Scientist: The target is a two-component system response regulator from Caulobacter vibrioides, possibly just one domain, and the binder is a nanobody.

Target sequence: MPPAVIAVIDDDALVRAAIASLIRSYDYQTIVFASAAEFLATPPEAVSCIVSDLQMPELTGLDLARALHAADGPPLILMTAHSTPSARQDAADAGVRAVLEKPLDPEVLVAVIRDAITDRA

Starting nanobody, numbered sequentially: QVQLQESGGGLVQAGGSLRLSCAASGIIFGILAMAWYRQTPGKQRERIAIIVPGDKTDYVDSVKGRFTISRDDAKNTMYLQMNSLIPEDTAVYYCNLLIRRRGKFPNFWGRGTQVTVSS

Structure prediction before any mutation:
């Protein structure tokens, strides 16, 4: 059986590569994107879960979450260097599965990914 | 079944403006994104503008500040306002619609409309 494919979206190339490598070390496949717009050029059903930076130019991770929520798309997890109570509430309203603060704890990230994929049924 | 029809292309002098329209027909719900692409001969088709629910947009650097994507849900129509056109904008322009269908998100494409910018 092929492993689940996780999308990693971050406009910082070094962070994007580091997070993708981390996720692959737990036997997932990854597809990486520099922006939400790049992700949307790929069929969303190609991935089981999305891990996206919150703060990105133009389309934010929250903008993407809202669009996916409205269209019943794949589950999304947000990453941020600093969360605020209003950002956490907006994420919850947009159906975001978790908001994780950078630097990420690998075990927490993988647990949240696994739960998001499992609960998608 | 879903059909997209572009219009508004043509020949225009550099510095001029055009407004492209994309009329969508058929069963349309669950829109995830709408976009404009362009293609010049011998090059890959390039997405230049995208709009998502909530009217949030993204543009490639080469068109930022000059092009504006918008939509009119009542008319099932998307627009691309193109200002300050330069010869490098010469291309076939395609509209694209990404919608939810039976648990998948197929892309639908128009036939394209030619825009030619003369110097």
């Amino acid at each position: 059986m092929p492993p689940a494919v996780i999308a990693v979206i971050d406009d910082d190339a070094l962070v994007r590569a580091a997070i993708a490598s981390l996720i692959r070390s737990y036997d997932y496949q990854t597809i990486v994107f520099a922006s939400a717009a790049e992700f949307l050029a790929t069929p969303p059903e190609a991935v089981s879960c999305i891990v996206s930076d919150l703060q990105m130019p133009e389309l934010t991770g929250l903008d993407l979450a809202r669009a996916l929520h409205a269209a019943d798309g794949p589950p999304l997890i947000l990453m941020t260097a600093h969360s605020t109570p209003s950002a956490r509430q907006d994420a919850a309203d947009a159906g975001v599965r978790a908001v994780l603060e950078k630097p990420l704890d690998p075990e927490v990230l993988v647990a949240v990914i696994r739960d998001a994929i499992t609960d998608r049924a | 079944q879903v059909q997209l029809q572009e219009s508004g292309g043509g020949l225009v002098q550099a510095g001029g403006s055009l407004r492209l329209s994309c009329a969508a027909s058929g069963i349309i719900f669950g829109i995830l994104a709408m976009a404009w692409y362009r293609q010049t001969p011998g090059k890959q088709r390039e997405r230049i503008a995208i709009i998502v629910p909530g009217d949030k947009t993204d543009y490639v650097d080469s068109v930022k500040g000059r092009f504006t994507i918008s939509r009119d849900d009542a008319k099932n129509t998307m627009y691309l306002q193109m200002n300050s056109l330069i010869p490098e904008d010469t291309a076939v322009y395609y509209c694209n619609l990404l919608i939810r269908r039976r648990g998948k998100f197929p892309n639908f494409w128009g036939r394209g409309t030619q825009v030619t910018v003369s110097s």

What is the site like?

Colleague: It spans helices bearing target L40, A67, L68 and A71, and loops bearing E58, L59 and D72, mixing hydrophobic and acidic surface. All structures and binding effects here are computed, not measured.

Scientist: Could the first step, L98N+K104R in the nanobody's CDR3, boost binding?

Colleague: No, it likely reduces binding sharply. Binder L98 rests on target L40 and binder K104 grazes target E45, but the variant has no reliable pose, so contacts cannot assign blame.

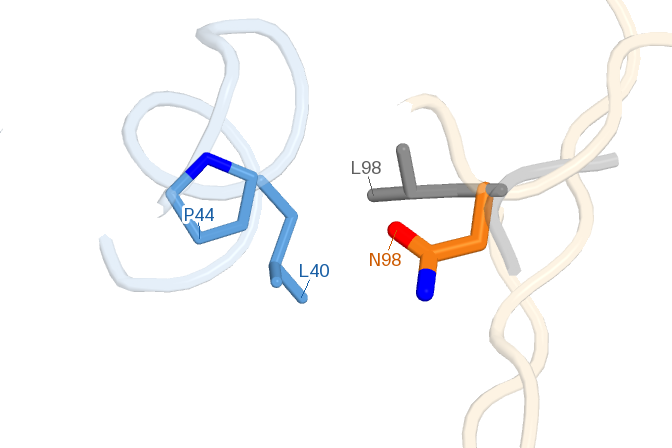
L98N near target L40 and P44, overlaid on the earlier pose, with the old side chain gray, the new orange and the target blue. Throughout, dashed lines are the polar contacts of just the one model drawn; the description keeps to bonds found in a majority of the models.

Scientist: After V52T+R100Y, how well does it bind?

Colleague: Probably better, so both substitutions stay. In CDR2, T52 keeps valine's contact with target L59. In CDR3, Y100 trades a salt bridge to target D72 for packing along D72, G73 and P74, a loop that may suit a flat ring.

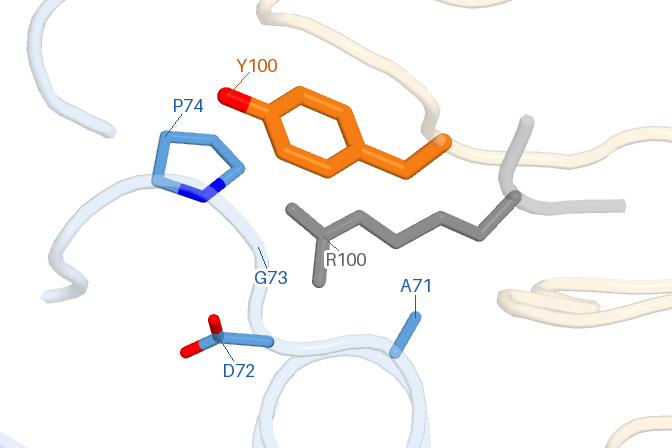
R100Y beside target A71, D72, G73 and P74.

Scientist: Tell me what Y100R does to affinity.

Colleague: It lowers predicted affinity greatly. Without the ring against the target's D72 loop, no dependable pose emerges. Since binder T52 is still present, tyrosine appears essential to the previous gain.

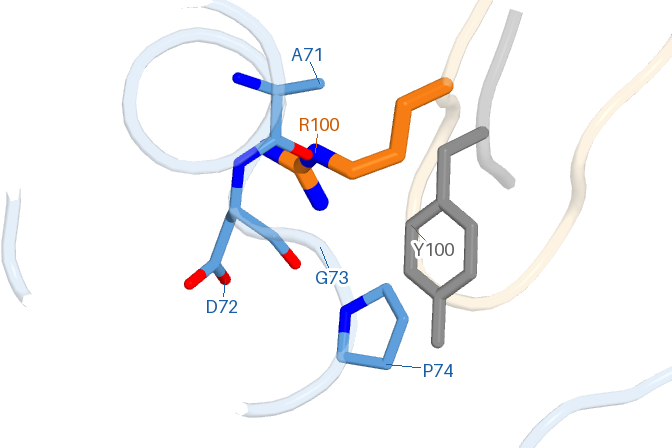
Y100R overlaid on the earlier pose, near target D72, G73 and P74.

Scientist: Where does I31F stand against the best design so far?

Colleague: Behind it in predicted binding. This CDR1 residue goes from brushing target A67 and A71 to brushing A70, while binder L32 loses target L68 and A71. The ring may displace its neighbor.

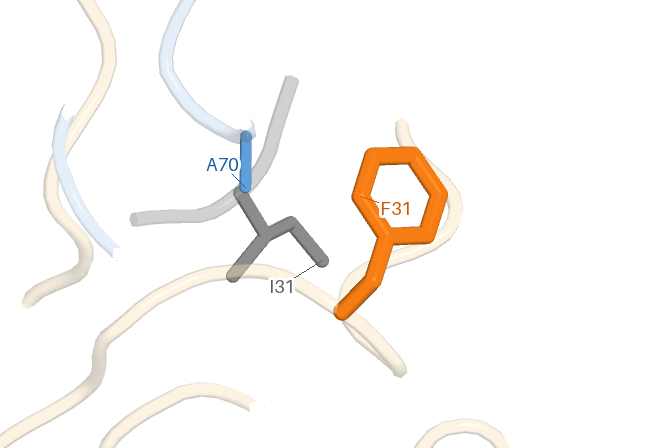
I31F near target A70, with the old binder overlaid on the new pose.

Scientist: Could F29S+D58S boost binding?

Colleague: Yes, it likely does, and both carry forward. Binder position 29 makes no lasting contact either way. In CDR2, D58 sits near the like-charged target E58, whereas serine hydrogen bonds to it and still touches L59. Relieved repulsion is plausible, though neither substitution is isolated.

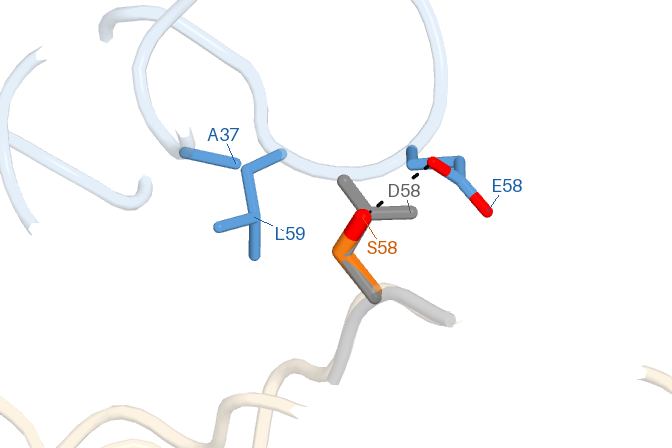
D58S near target A37, E58 and L59.

Scientist: How well does it bind after T52Q+Y100H?

Colleague: Probably far less well. Binder T52 touches target L59, and Y100 lines the D72 loop, now also hydrogen bonding to target R120. The variant finds no convincing pose. Glutamine may be too long, or histidine too short.

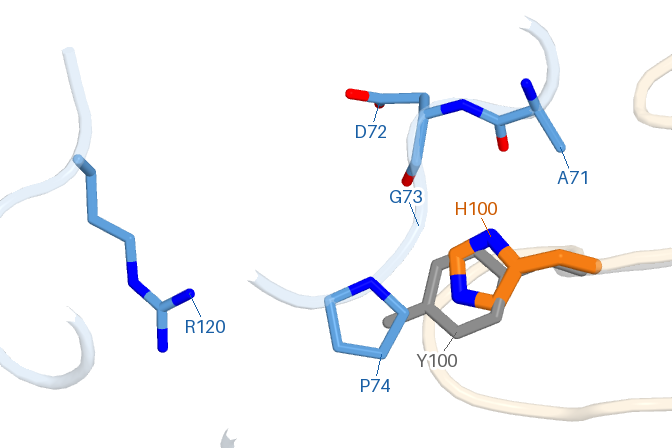
Y100H near target D72, G73, P74 and R120.

Scientist: What does L98N+P106L do to affinity?

Colleague: It raises predicted affinity, and both stay. Binder L98 lies against target L40 and P43, while asparagine hydrogen bonds to L40's backbone and touches A41. Position 106 makes no stable contact, but neighboring binder F105 gains a backbone hydrogen bond with target E45, perhaps because removing proline frees CDR3. L98N also appears in the first step, so its partners or background seem to matter.

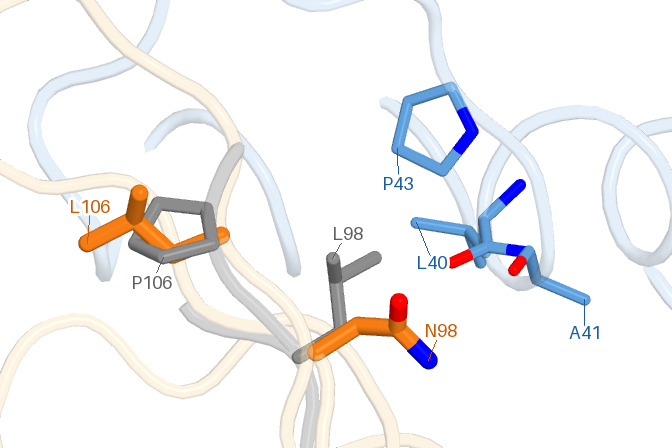
L98N+P106L, with target L40, A41 and P43.

Scientist: Where does K56Y+S58M stand?

Colleague: Far behind in predicted binding. In CDR2, Y56 keeps lysine's contact with target D63 and adds L59 and a hydrogen bond to R66. However, M58 loses serine's hydrogen bond to target E58, and salt bridges from binder K64 to E58 and binder K104 to target E45 vanish. Those polar losses may outweigh the gains.

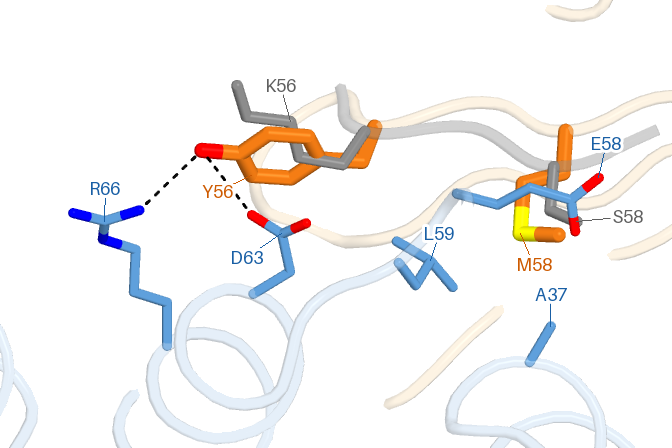
K56Y+S58M among target A37, E58, L59, D63 and R66.

Scientist: Could F105L strengthen binding?

Colleague: No, it likely weakens it greatly. Binder F105 nestles among target F39, P43 through V47, and P74. Leucine reaches only P43 and P44 and loses the backbone bond with E45, suggesting that this pocket needs the ring's breadth.

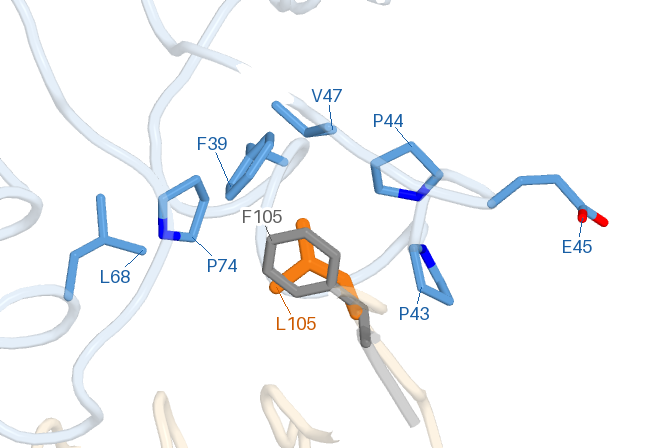
F105L among target F39, P43, P44, E45, V47 and P74.

Scientist: After T52S+S58R, how well does it bind?

Colleague: Probably much less well. Binder S52 lets go of target L59. R58 hydrogen bonds to target E58's backbone and forms a salt bridge with D63, but binder I50 loses target L40 and A41. Either the missing methyl or arginine's bulk could unsettle CDR2.

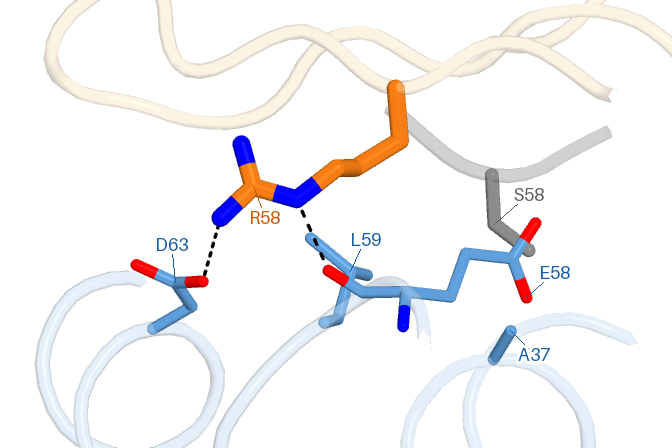
S58R near target E58, L59 and D63.

Scientist: Tell me what G30L+L32W does to affinity.

Colleague: It lowers it, by prediction. In CDR1, L30 settles on target A71, which glycine only skims. W32 extends leucine's contacts with target L68 and A71 to F39, L40, L64 and A67. Yet binder S58 and F105 each lose some packing, so the bulk may shift the nanobody.

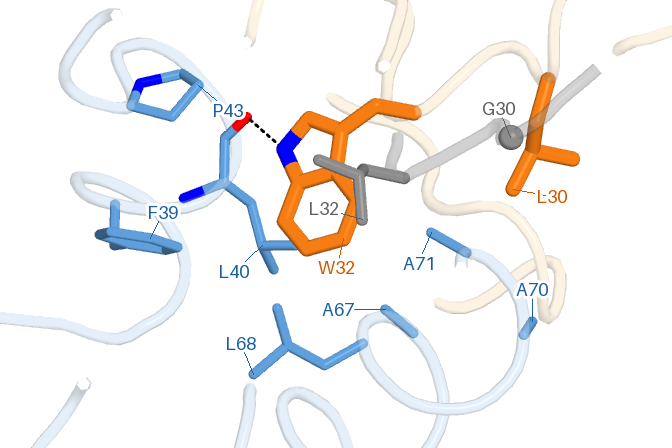
G30L+L32W against target F39, L40, A67, L68 and A71.

Scientist: Where does L32T stand?

Colleague: Ahead in predicted binding, so it is kept. Threonine gives up leucine's packing and only brushes target L40, A67, L68 and A71. Meanwhile binder T52 and P53 reach target A67, and F105 reaches L68. A smaller residue may let them settle closer.

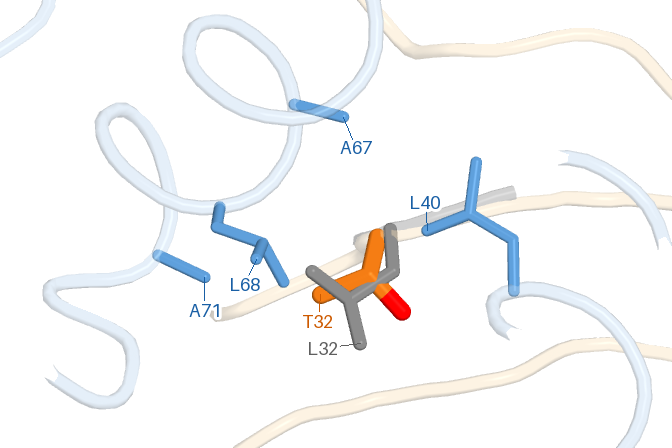
L32T facing target L40, A67, L68 and A71.

Scientist: Could G30N+Y59V boost binding?

Colleague: No, binding likely stays level, and neither is kept. Binder N30 touches target A71 more firmly than glycine, while CDR2 position 59 grazes target E58 either way. Both seem peripheral.

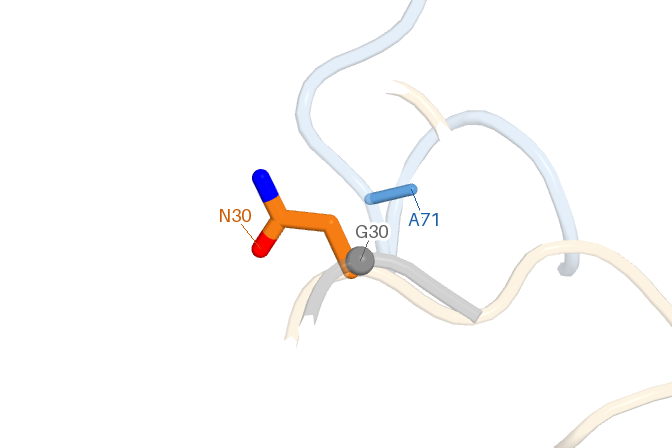
G30N beside target A71.

Scientist: How well does it bind after K56H+N98Q?

Colleague: Probably far less well. Binder H56 adds a hydrogen bond to target D63. Q98 bonds to target L40's backbone, which N98 by now only skims, while binder I50 loses target A41. The contacts hardly explain so large a drop.

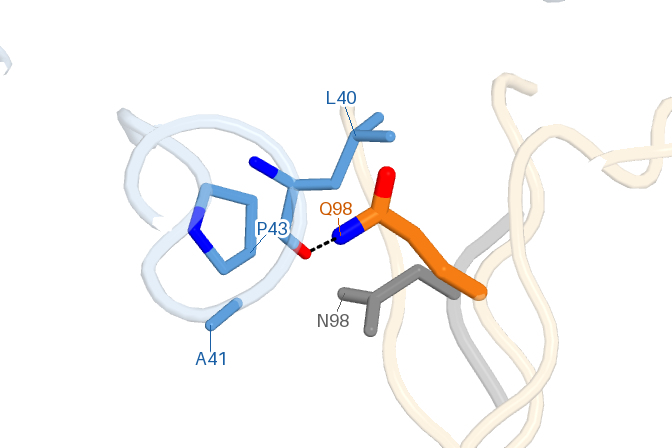
N98Q near target L40, A41 and P43.

Scientist: What does S58T do to affinity?

Colleague: It leaves predicted affinity about unchanged, so serine stays. Threonine keeps the hydrogen bond to target E58 and the packing on E58 and L59, suggesting that either small hydroxyl residue serves.

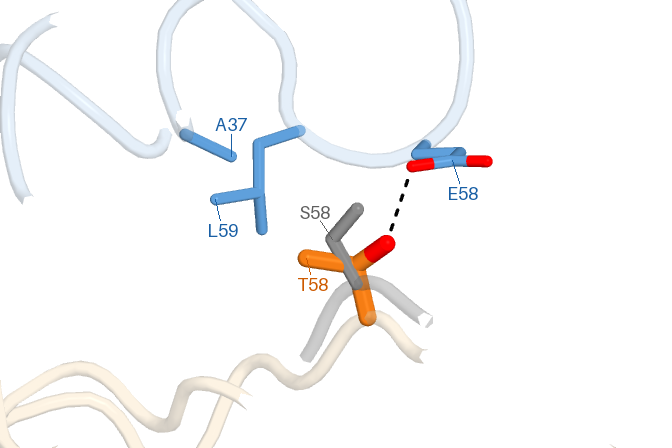
S58T near target A37, E58 and L59.

Scientist: Where does T52I+F105Y stand?

Colleague: Behind in predicted binding. Binder I52 adds target L40, L59 and D63 to threonine's contact with A67. Y105 keeps the backbone bond with target E45 but loses V47 and L68. Its hydroxyl may fit the pocket poorly, though isoleucine could also be responsible.

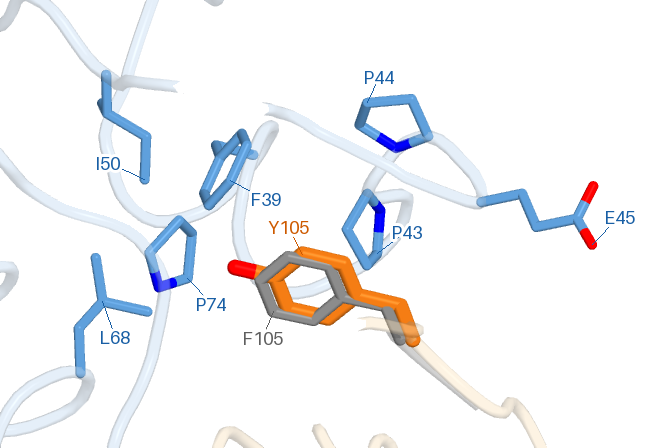
F105Y among target F39, P43, E45, L68 and P74.

Scientist: Which design is best overall?

Colleague: The one carrying F29S+L32T+V52T+D58S+L98N+R100Y+P106L. It has a confidently modelled interface and is predicted to bind far better than the start.

Final nanobody: QVQLQESGGGLVQAGGSLRLSCAASGIISGITAMAWYRQTPGKQRERIAIITPGDKTSYVDSVKGRFTISRDDAKNTMYLQMNSLIPEDTAVYYCNLNIYRRGKFLNFWGRGTQVTVSS

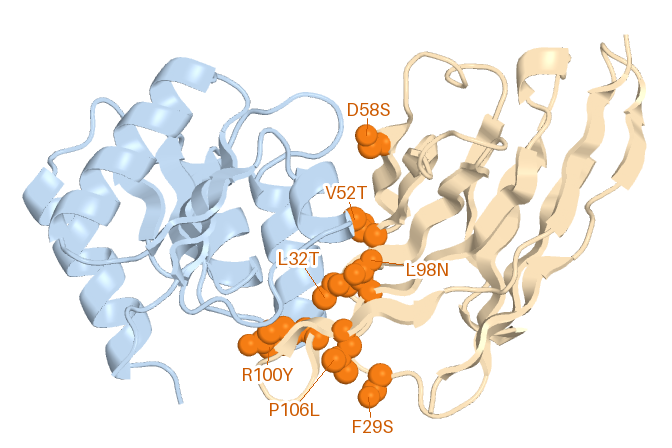
The final complex, with the target pale blue, the binder pale orange and side chains that differ from the start as orange spheres.

Scientist: What does this target want from a binder?

Colleague: The predictions favor two aromatic anchors in CDR3: phenylalanine at 105, among target F39, P43, V47, L68 and P74, and tyrosine at 100, along the D72 loop and reaching R120. Binder A33, R47 and I50 cover the helix bearing target L40 and A41, while T52 and P53 rest on target A67.

For the target's acidic residues, they favor serine or threonine at binder position 58 facing E58, with binder lysines 56, 64 and 104 meeting D63, E58 and E45 respectively. Threonine suits binder position 32, and asparagine at 98 is favored together with leucine at 106.

They disfavor replacing either anchor, adding bulk at binder positions 31 and 32, and placing an acidic or long side chain at 58, although some of that evidence comes from paired substitutions. Extra contacts at one position often come with losses elsewhere, so the fit of the whole interface is the better guide.